Designing a minibinder against an HTH iclR-type domain-containing protein

This site on an HTH iclR-type domain-containing protein posed a problem of mixed chemistry: aromatic and aliphatic side chains lay beside charged ones, so a binder had to cover greasy surface without burying unpaired charges. The starting binder had 81 residues in three helices. All structures and binding effects described here were computed, and none was measured.

Target sequence: MNSSVFYRKTISNVLKIFRVLKKAEDEGRGALTVSEIARESGLHKWTVSRTVDIWMSHFVESTVLEELEDIGLKIKLVRLSKPDITEEQILRGLNIRI

Starting binder: QEEVMEEFVAFERRMLQAFQNGEISEEAFESFMEELDQLFERFIEEQENADDQEEYERIMAAMHQAMMELERQFIEYLRRQ

Here is the predicted structure of the unmutated complex.
Amino acid sequence: MNSSVFYRKTISNVLKIFRVLKKAEDEGRGALTVSEIARESGLHKWTVSRTVDIWMSHFVESTVLEELEDIGLKIKLVRLSKPDITEEQILRGLNIRI
Amino acid sequence: QEEVMEEFVAFERRMLQAFQNGEISEEAFESFMEELDQLFERFIEEQENADDQEEYERIMAAMHQAMMELERQFIEYLRRQ
């Protein structure tokens, strides 16, 4: 529907991150760090972070790993909150939110 | 450095909300988002090429200043609507 460079780039980033998260769920790995997602998706970690927080919050959840706060580290873990969501449903949701 | 990223996300979310609320046109939203994205890509490249911590910190400060200027322009645009 929208063919702007911005929209196509955002959709591409969402799908790349989703596929990494979905594969991790299917393989039983569970939640991933932003750095793991960046490495496996080929996206920069800042791109992953902004995309997850702005465009994926309705089907992705983040949790802070509190065990490492004792040594001053905050590690945010990311996983699908809707593990059965499909790419078609994701694309439909993006159109509604825009 | 994580605080700068949080500020980026807050600003980007505010622009999206303004668009969803009908406060800016789709054309204006896309223009501001494209400028923010180009800023982001520039600073990603610069920080990946930084040689030491001092250079990295200068790059992050420059990124923060550029983002604040873009945010200032966005707020000015809203006031003129």
């Amino acid at each position: 529907m929208n063919s702007s460079v911005f929209y196509r780039k955002t959709i591409s980033n969402v799908l790349k991150i989703f596929r990494v998260l979905k594969k991790a769920e299917d393989e039983g790995r569970g939640a991933l760090t932003v750095s793991e997602i960046a490495r496996e998706s080929g996206l920069h970690k800042w791109t992953v972070s902004r995309t997850v927080d702005i465009w994926m919050s309705h089907f992705v959840e983040s949790t802070v790993l509190e065990e490492l706060e004792d040594i001053g580290l905050k590690i945010k873990l990311v996983r699908l909150s809707k593990p059965d969501i499909t790419e078609e449903q994701i694309l439909r949701g993006l159109n509604i939110r825009i | 450095q994580e605080e700068v990223m949080e500020e980026f996300v807050a600003f980007e979310r505010r622009m999206l909300q303004a668009f969803q609320n009908g406060e800016i046109s789709e054309e204006a939203f896309e223009s501001f988002m494209e400028e923010l994205d180009q800023l982001f890509e520039r600073f990603i490249e610069e920080q990946e090429n930084a040689d030491d911590q001092e250079e990295y910190e200068r790059i992050m400060a420059a990124m923060h200043q550029a983002m604040m200027e873009l945010e200032r322009q966005f707020i000015e645009y809203l006031r003129r609507q």

Each trial made swaps in the current lead, the best binder up to that point, and was compared with it. Swaps were carried forward only when the variant took the lead.

Trial 1 made Phe40→Ser and Ile44→Lys in the binder's second helix, and predicted affinity fell sharply. Phe40 had rested against target Trp46, Thr47 and Arg50, and Ile44 against target His44 and Trp46. The variant could not be placed reliably, probably because a small polar residue and a charged one covered this patch poorly.

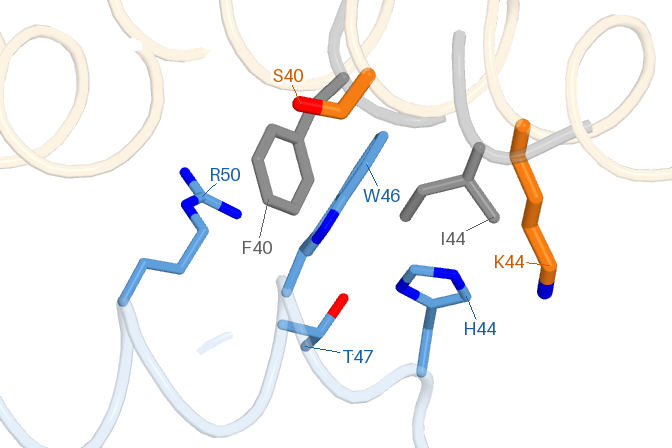
Phe40→Ser and Ile44→Lys laid onto the earlier pose, with old side chains gray, new ones orange, and target His44, Trp46, Thr47 and Arg50 blue. Throughout, dashed lines are the polar contacts of just the one model drawn; some don't hold up in repeat predictions, and the text doesn't count them.

Trial 2 paired Phe40→Gln with Glu41→Gln, and computed binding went down steeply. Besides removing the ring, this neutralized a glutamate that had formed a salt bridge with target Lys9. No dependable complex emerged.

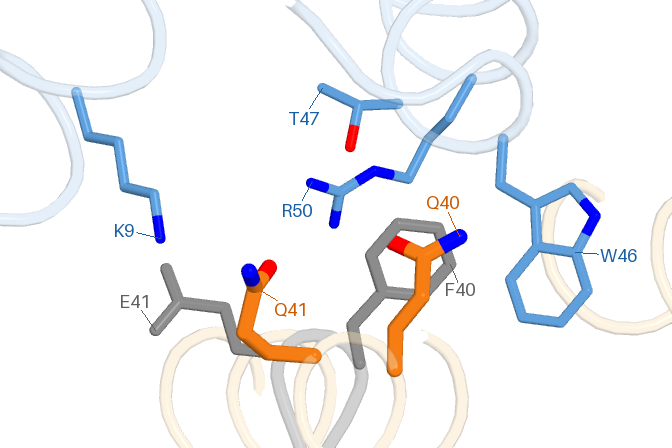
Phe40→Gln and Glu41→Gln with target Lys9, Trp46, Thr47 and Arg50.

Trial 3 tested Phe40→Gln alone, and predicted binding was weaker. The placement was again uncertain, suggesting that an amide could not replace the ring's broad nonpolar face against target Trp46, Thr47 and Arg50.

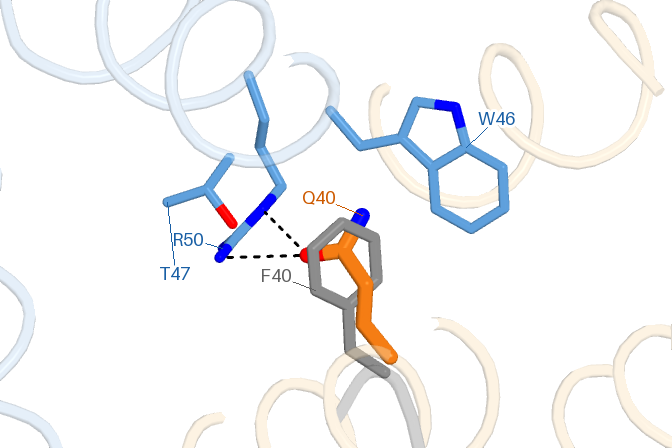
Phe40→Gln beside target Trp46, Thr47 and Arg50.

Trial 4 put Met5→Leu and Val9→Lys into the first helix, and predicted affinity rose. Leu5 kept methionine's contact with target Trp46. Val9 had touched target Arg50 and Ile54; the lysine lay along Arg50, hydrogen bonded to target Ser49 and formed a salt bridge with target Asp53. These polar links plausibly outweighed the nearby positive charge of target Lys76, though neither swap was tested alone. The variant became the current lead.

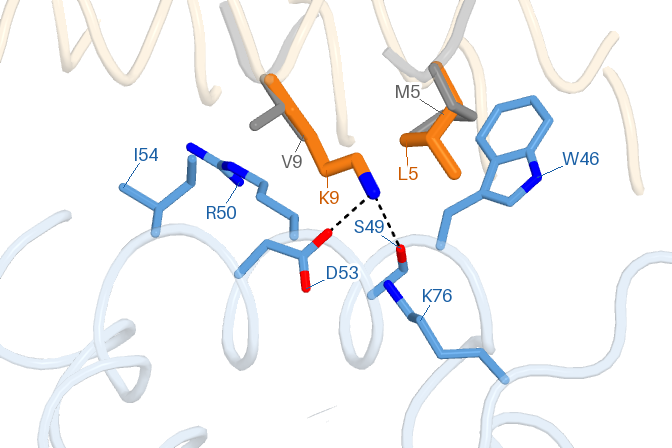
Val9→Lys and Met5→Leu among target Trp46, Ser49, Arg50, Asp53, Ile54 and Lys76.

Trial 5 combined Met33→Tyr, Glu41→Met, Phe43→Met and Gln47→Thr in the second helix, a set predicted to be advantageous. Tyr33 stayed against target Phe6 and added hydrogen bonds to target Arg50 and Trp55. Binder Met43 and Tyr56 newly reached target Trp46. Together these gains may have offset losing Glu41's salt bridge and Gln47's hydrogen bond to target His44. All four swaps were carried forward.

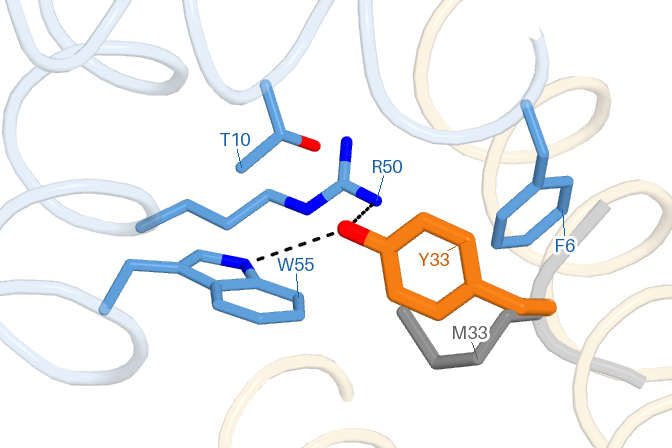
Met33→Tyr with target Phe6, Thr10, Arg50 and Trp55.

Trial 6 made Leu5→Ala and Thr47→Val, leaving the design much less likely to bind, by the model. Both new residues still touched target Trp46, but binder Tyr56 no longer did. Alanine may have covered the indole too thinly, although the contacts hardly explained so large a drop.

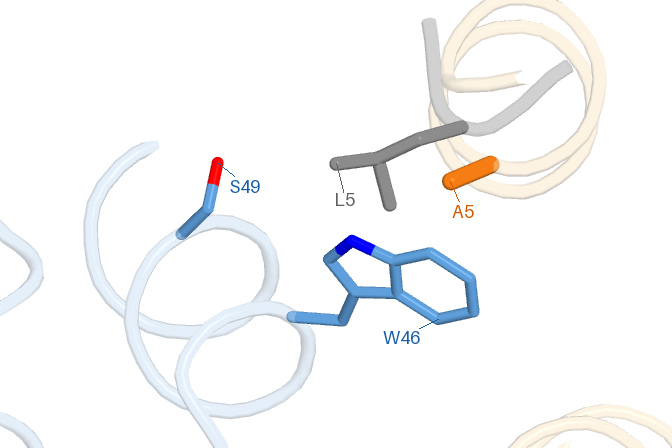
Leu5→Ala near target Trp46 and Ser49.

Trial 7 introduced Lys9→Ser, Glu30→Leu, Phe40→Gln and Glu48→Thr, and predicted binding was far weaker. In the current lead, binder Lys9 paired with target Asp53, Glu30 touched target Phe6, and Glu48 hydrogen bonded to target His44. The variant had no trustworthy placement. Phe40→Gln, already unfavorable alone, was a likely contributor.

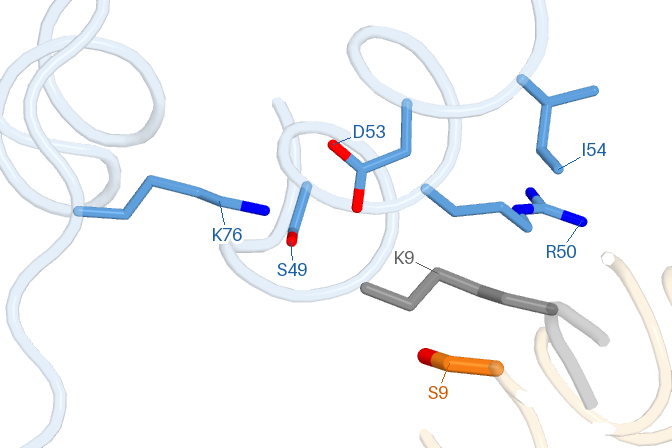
Binder Lys9→Ser with target Ser49, Arg50, Asp53, Ile54 and Lys76.

Trial 8, Leu16→Gly with Glu30→Lys, was predicted to be severely damaging. Leu16 had lain against target Trp55 and Glu30 against target Phe6, and the new arrangement was unresolved. Glycine both removes packing surface and loosens helices, but the charge reversal could also have mattered.

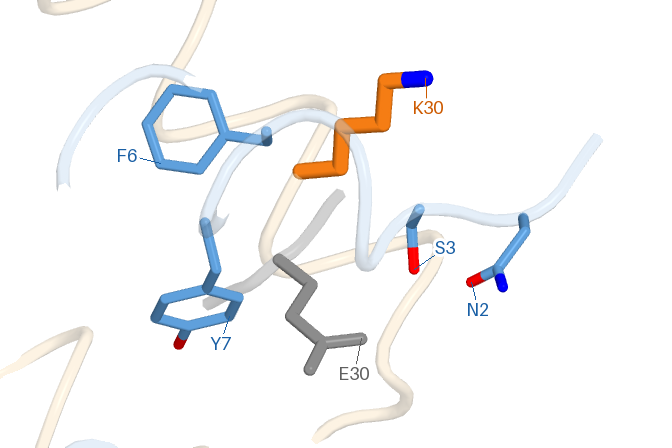
Glu30→Lys near target Asn2, Ser3, Phe6 and Tyr7.

Trial 9 made Glu12→Asp, Arg13→Pro, Phe29→His and Glu30→Leu, and predicted affinity fell a long way. Glu12 had formed a salt bridge with target Arg50, Arg13 had touched target Ile54, and the other two had met target Phe6. No convincing complex formed in the model. Proline probably disrupted the first helix, and aspartate has less reach than glutamate.

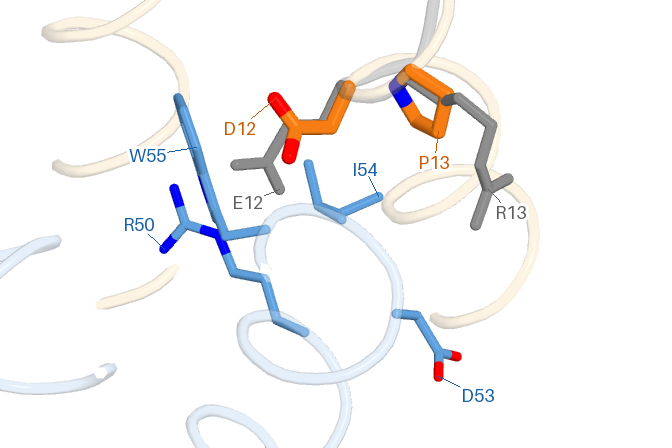
Glu12→Asp and Arg13→Pro laid onto the earlier pose beside target Arg50, Asp53, Ile54 and Trp55.

Trial 10 combined Leu5→Tyr, Glu30→Val, Phe32→Trp and Met43→Phe, and computed binding went down sharply. Tyr5 gained hydrogen bonds to target Ser49 and the nearby backbone, Val30 still met target Phe6, and Trp32 made no lasting contact. However, Phe43 only grazed target Trp46, binder Tyr56 left it, and binder Phe40 lost target Thr47. The new hydrogen bonds apparently did not compensate for poorer packing.

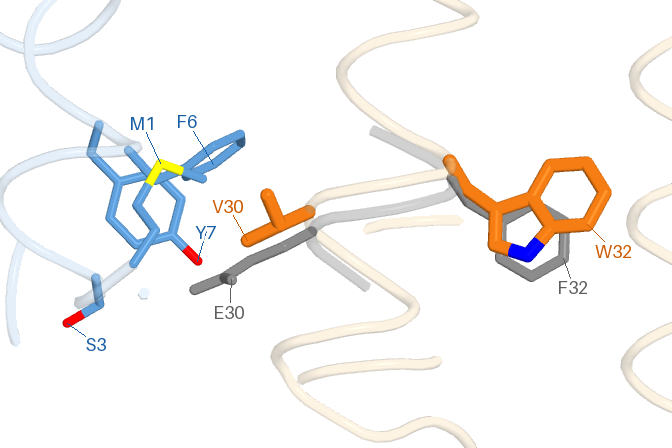
Glu30→Val and Phe32→Trp with target Met1, Ser3, Phe6 and Tyr7.

Trial 11 paired Glu12→Tyr with Asp37→Leu, and predicted binding was much weaker. Both acids had formed salt bridges with target Arg50, and Asp37 also with target Lys9. Leaving those positive charges without partners may explain why the binder found no reliable position.

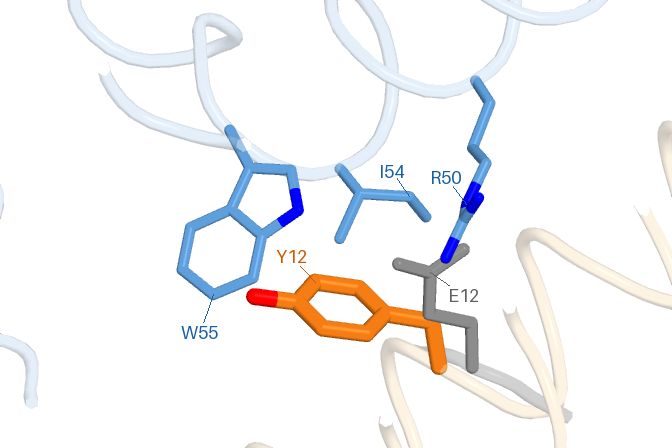
Glu12→Tyr laid onto the earlier pose near target Arg50, Ile54 and Trp55.

Trial 12 made the single reversal Tyr33→Met, and computed binding went up. Methionine kept the contact with target Phe6, which binder Asp37 now also touched, while tyrosine's hydrogen bonds disappeared. A flexible nonpolar chain perhaps fitted better, which suggested that trial 5 owed its gain to its other swaps. This variant became the current lead.

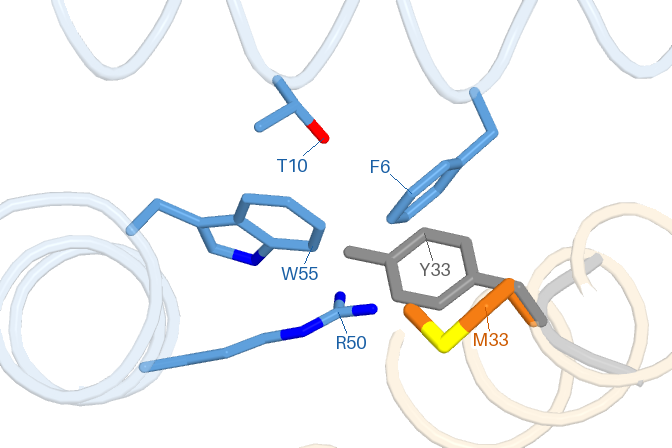
Tyr33→Met with target Phe6, Thr10, Arg50 and Trp55.

Trial 13 introduced Glu12→Gln and Glu26→Asp, and predicted affinity fell steeply. The binder's placement became uncertain. Glu26 had held no stable contact, whereas Glu12 had engaged target Arg50, Ile54 and Trp55. Losing the charge opposite Arg50 was the likelier cause, since glutamine nearly matches glutamate in shape.

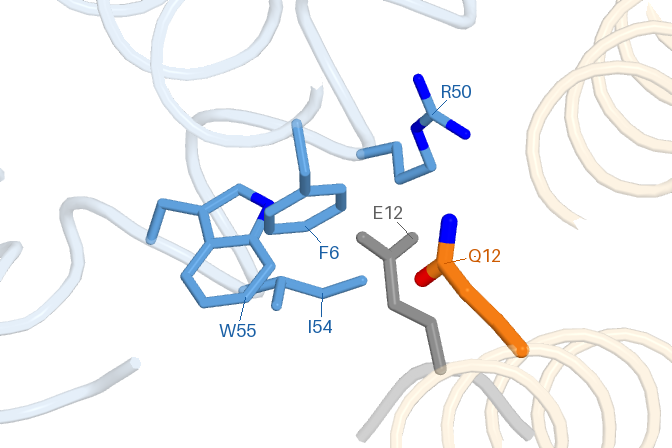
Glu12→Gln among target Phe6, Arg50, Ile54 and Trp55.

Trial 14 made Glu2→Asp, Leu5→Phe, Glu30→Gln and Asp37→Ile, and by the model the design was far less likely to bind. No clear interface remained to inspect. Isoleucine could not keep Asp37's salt bridges to target Lys9 and Arg50, and a ring replacing Leu5 may have crowded target Trp46.

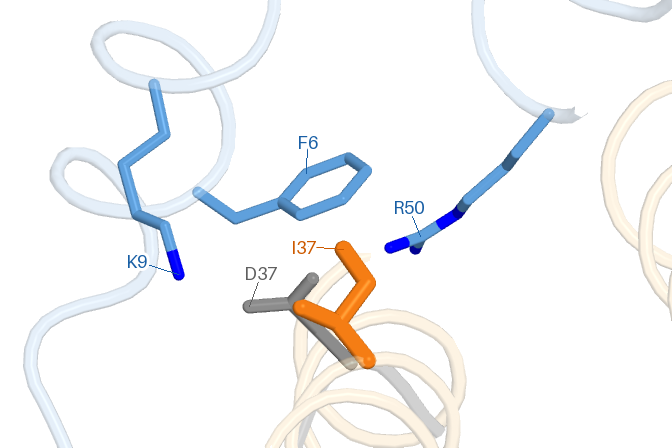
Asp37→Ile laid onto the earlier pose with target Phe6, Lys9 and Arg50.

Trial 15 paired Glu30→Val with Thr47→Ala, and predicted binding was stronger. Val30 kept glutamate's contact with target Tyr7, and Ala47 kept threonine's with target Trp46. Binder Glu26 gained a hydrogen bond to Tyr7 and a contact with target Met1. Less polar neighbors may have suited these aromatic rings, and alanine favors helices. Both swaps entered the current lead.

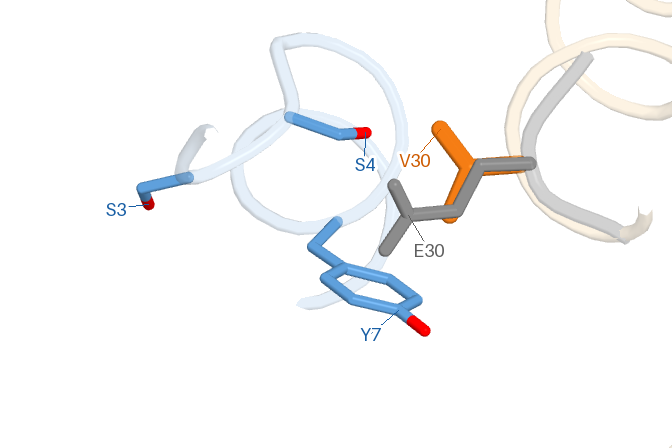
Glu30→Val beside target Ser3, Ser4 and Tyr7.

Trial 16, Asp37→Asn with Ile75→Glu, was predicted to be highly damaging. Salt bridges to target Lys9 and Arg50 gave way to a hydrogen bond with Arg50, and the binder shifted. This again pointed to the charge at binder position 37. However, Ile75 lay in the third helix without steady target contact, and a charge there might have disturbed the fold.

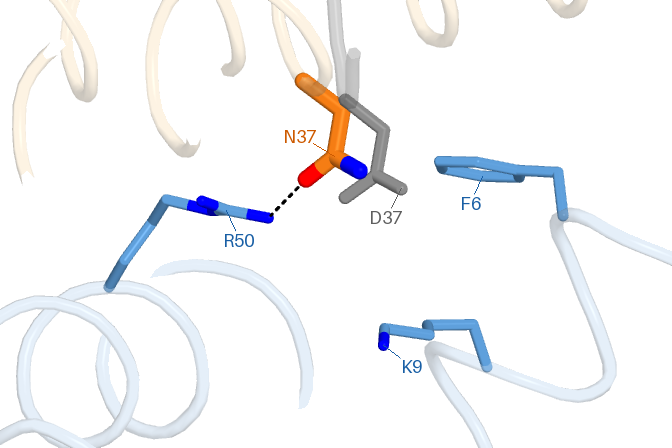
Asp37→Asn with target Phe6, Lys9 and Arg50.

Trial 17 made Glu48→Asp and His64→Ser, and computed binding stayed about level. The shorter acid still hydrogen bonded to target His44, while neither residue at binder position 64 consistently reached the target. The current lead stood.

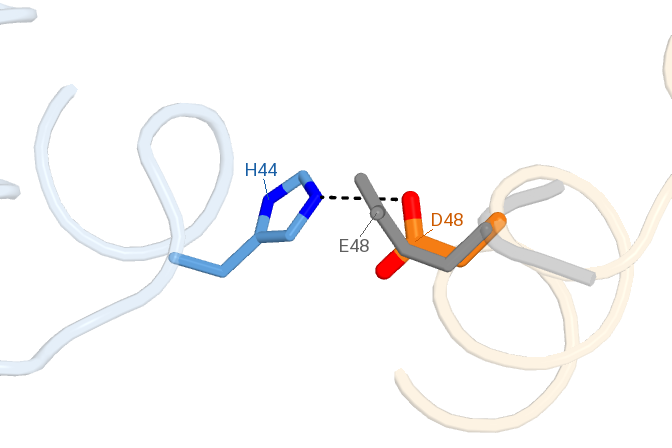
Glu48→Asp beside target His44.

Trial 18 combined Met33→Ile, Phe40→Trp, Ala47→Met and Tyr56→Met, which were predicted to be tolerated. Ile33 still met target Phe6 and Met47 target Trp46, but Met56 lost touch with Trp46. Trp40 retained only target Arg50, so an aromatic face there may have sufficed in this combination. With no clear gain, the swaps were not kept.

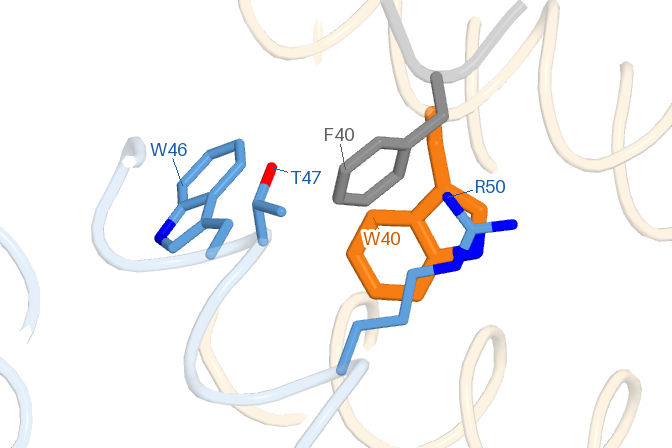
Phe40→Trp with target Trp46, Thr47 and Arg50.

Trial 19 paired Glu2→Asp with Glu48→Asp, and predicted affinity was essentially unchanged. Either acid at binder position 2 merely brushed target Trp46, and Asp48 again preserved the hydrogen bond to target His44. Neither swap was carried forward.

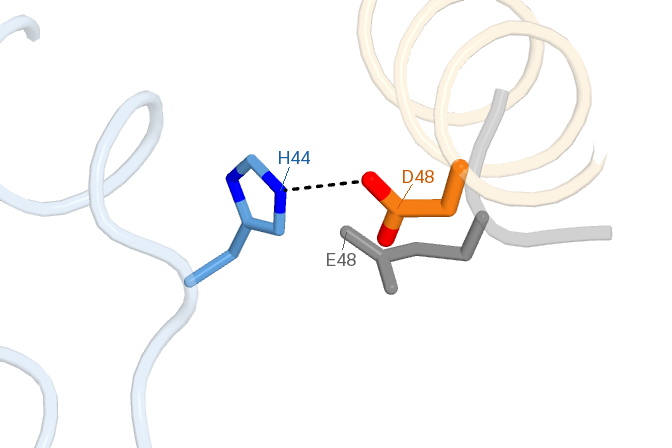
Glu48→Asp shown with target His44.

The best design overall came from trial 15, with predicted binding far stronger than at the start. Its net swaps were Met5→Leu, Val9→Lys, Glu30→Val, Glu41→Met, Phe43→Met and Gln47→Ala.

Final binder: QEEVLEEFKAFERRMLQAFQNGEISEEAFVSFMEELDQLFMRMIEEAENADDQEEYERIMAAMHQAMMELERQFIEYLRRQ

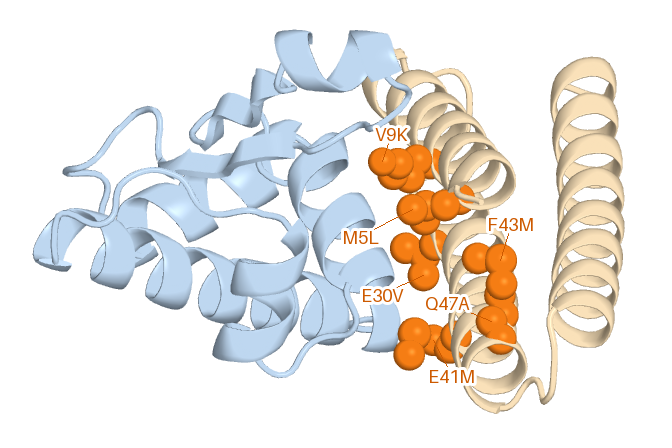
The final complex, with the target pale blue, the binder pale orange and side chains that differ from the start as orange spheres.

For this target, the predictions favored surrounding its Trp46 with largely nonpolar binder residues: Leu5, Phe40, Met43, Ile44, Ala47, Tyr56 and Met60. Binder position 40 suited an aromatic ring, and position 5 appeared to suit a medium aliphatic chain. Nonpolar Leu16, Val30 and Met33 covered target Trp55, Tyr7 and Phe6, respectively.

They also favored matched charges: binder Glu12 and Asp37 facing target Arg50, Asp37 also reaching target Lys9, and the binder's own Lys9 facing target Asp53. Either acid served at binder position 48, opposite target His44. Although most swaps were tested in groups, the predictions argued against neutralizing Glu12 or Asp37, replacing Phe40 with a polar chain, putting glycine or proline into the first helix, or adding bulky tyrosines merely for their hydrogen bonds.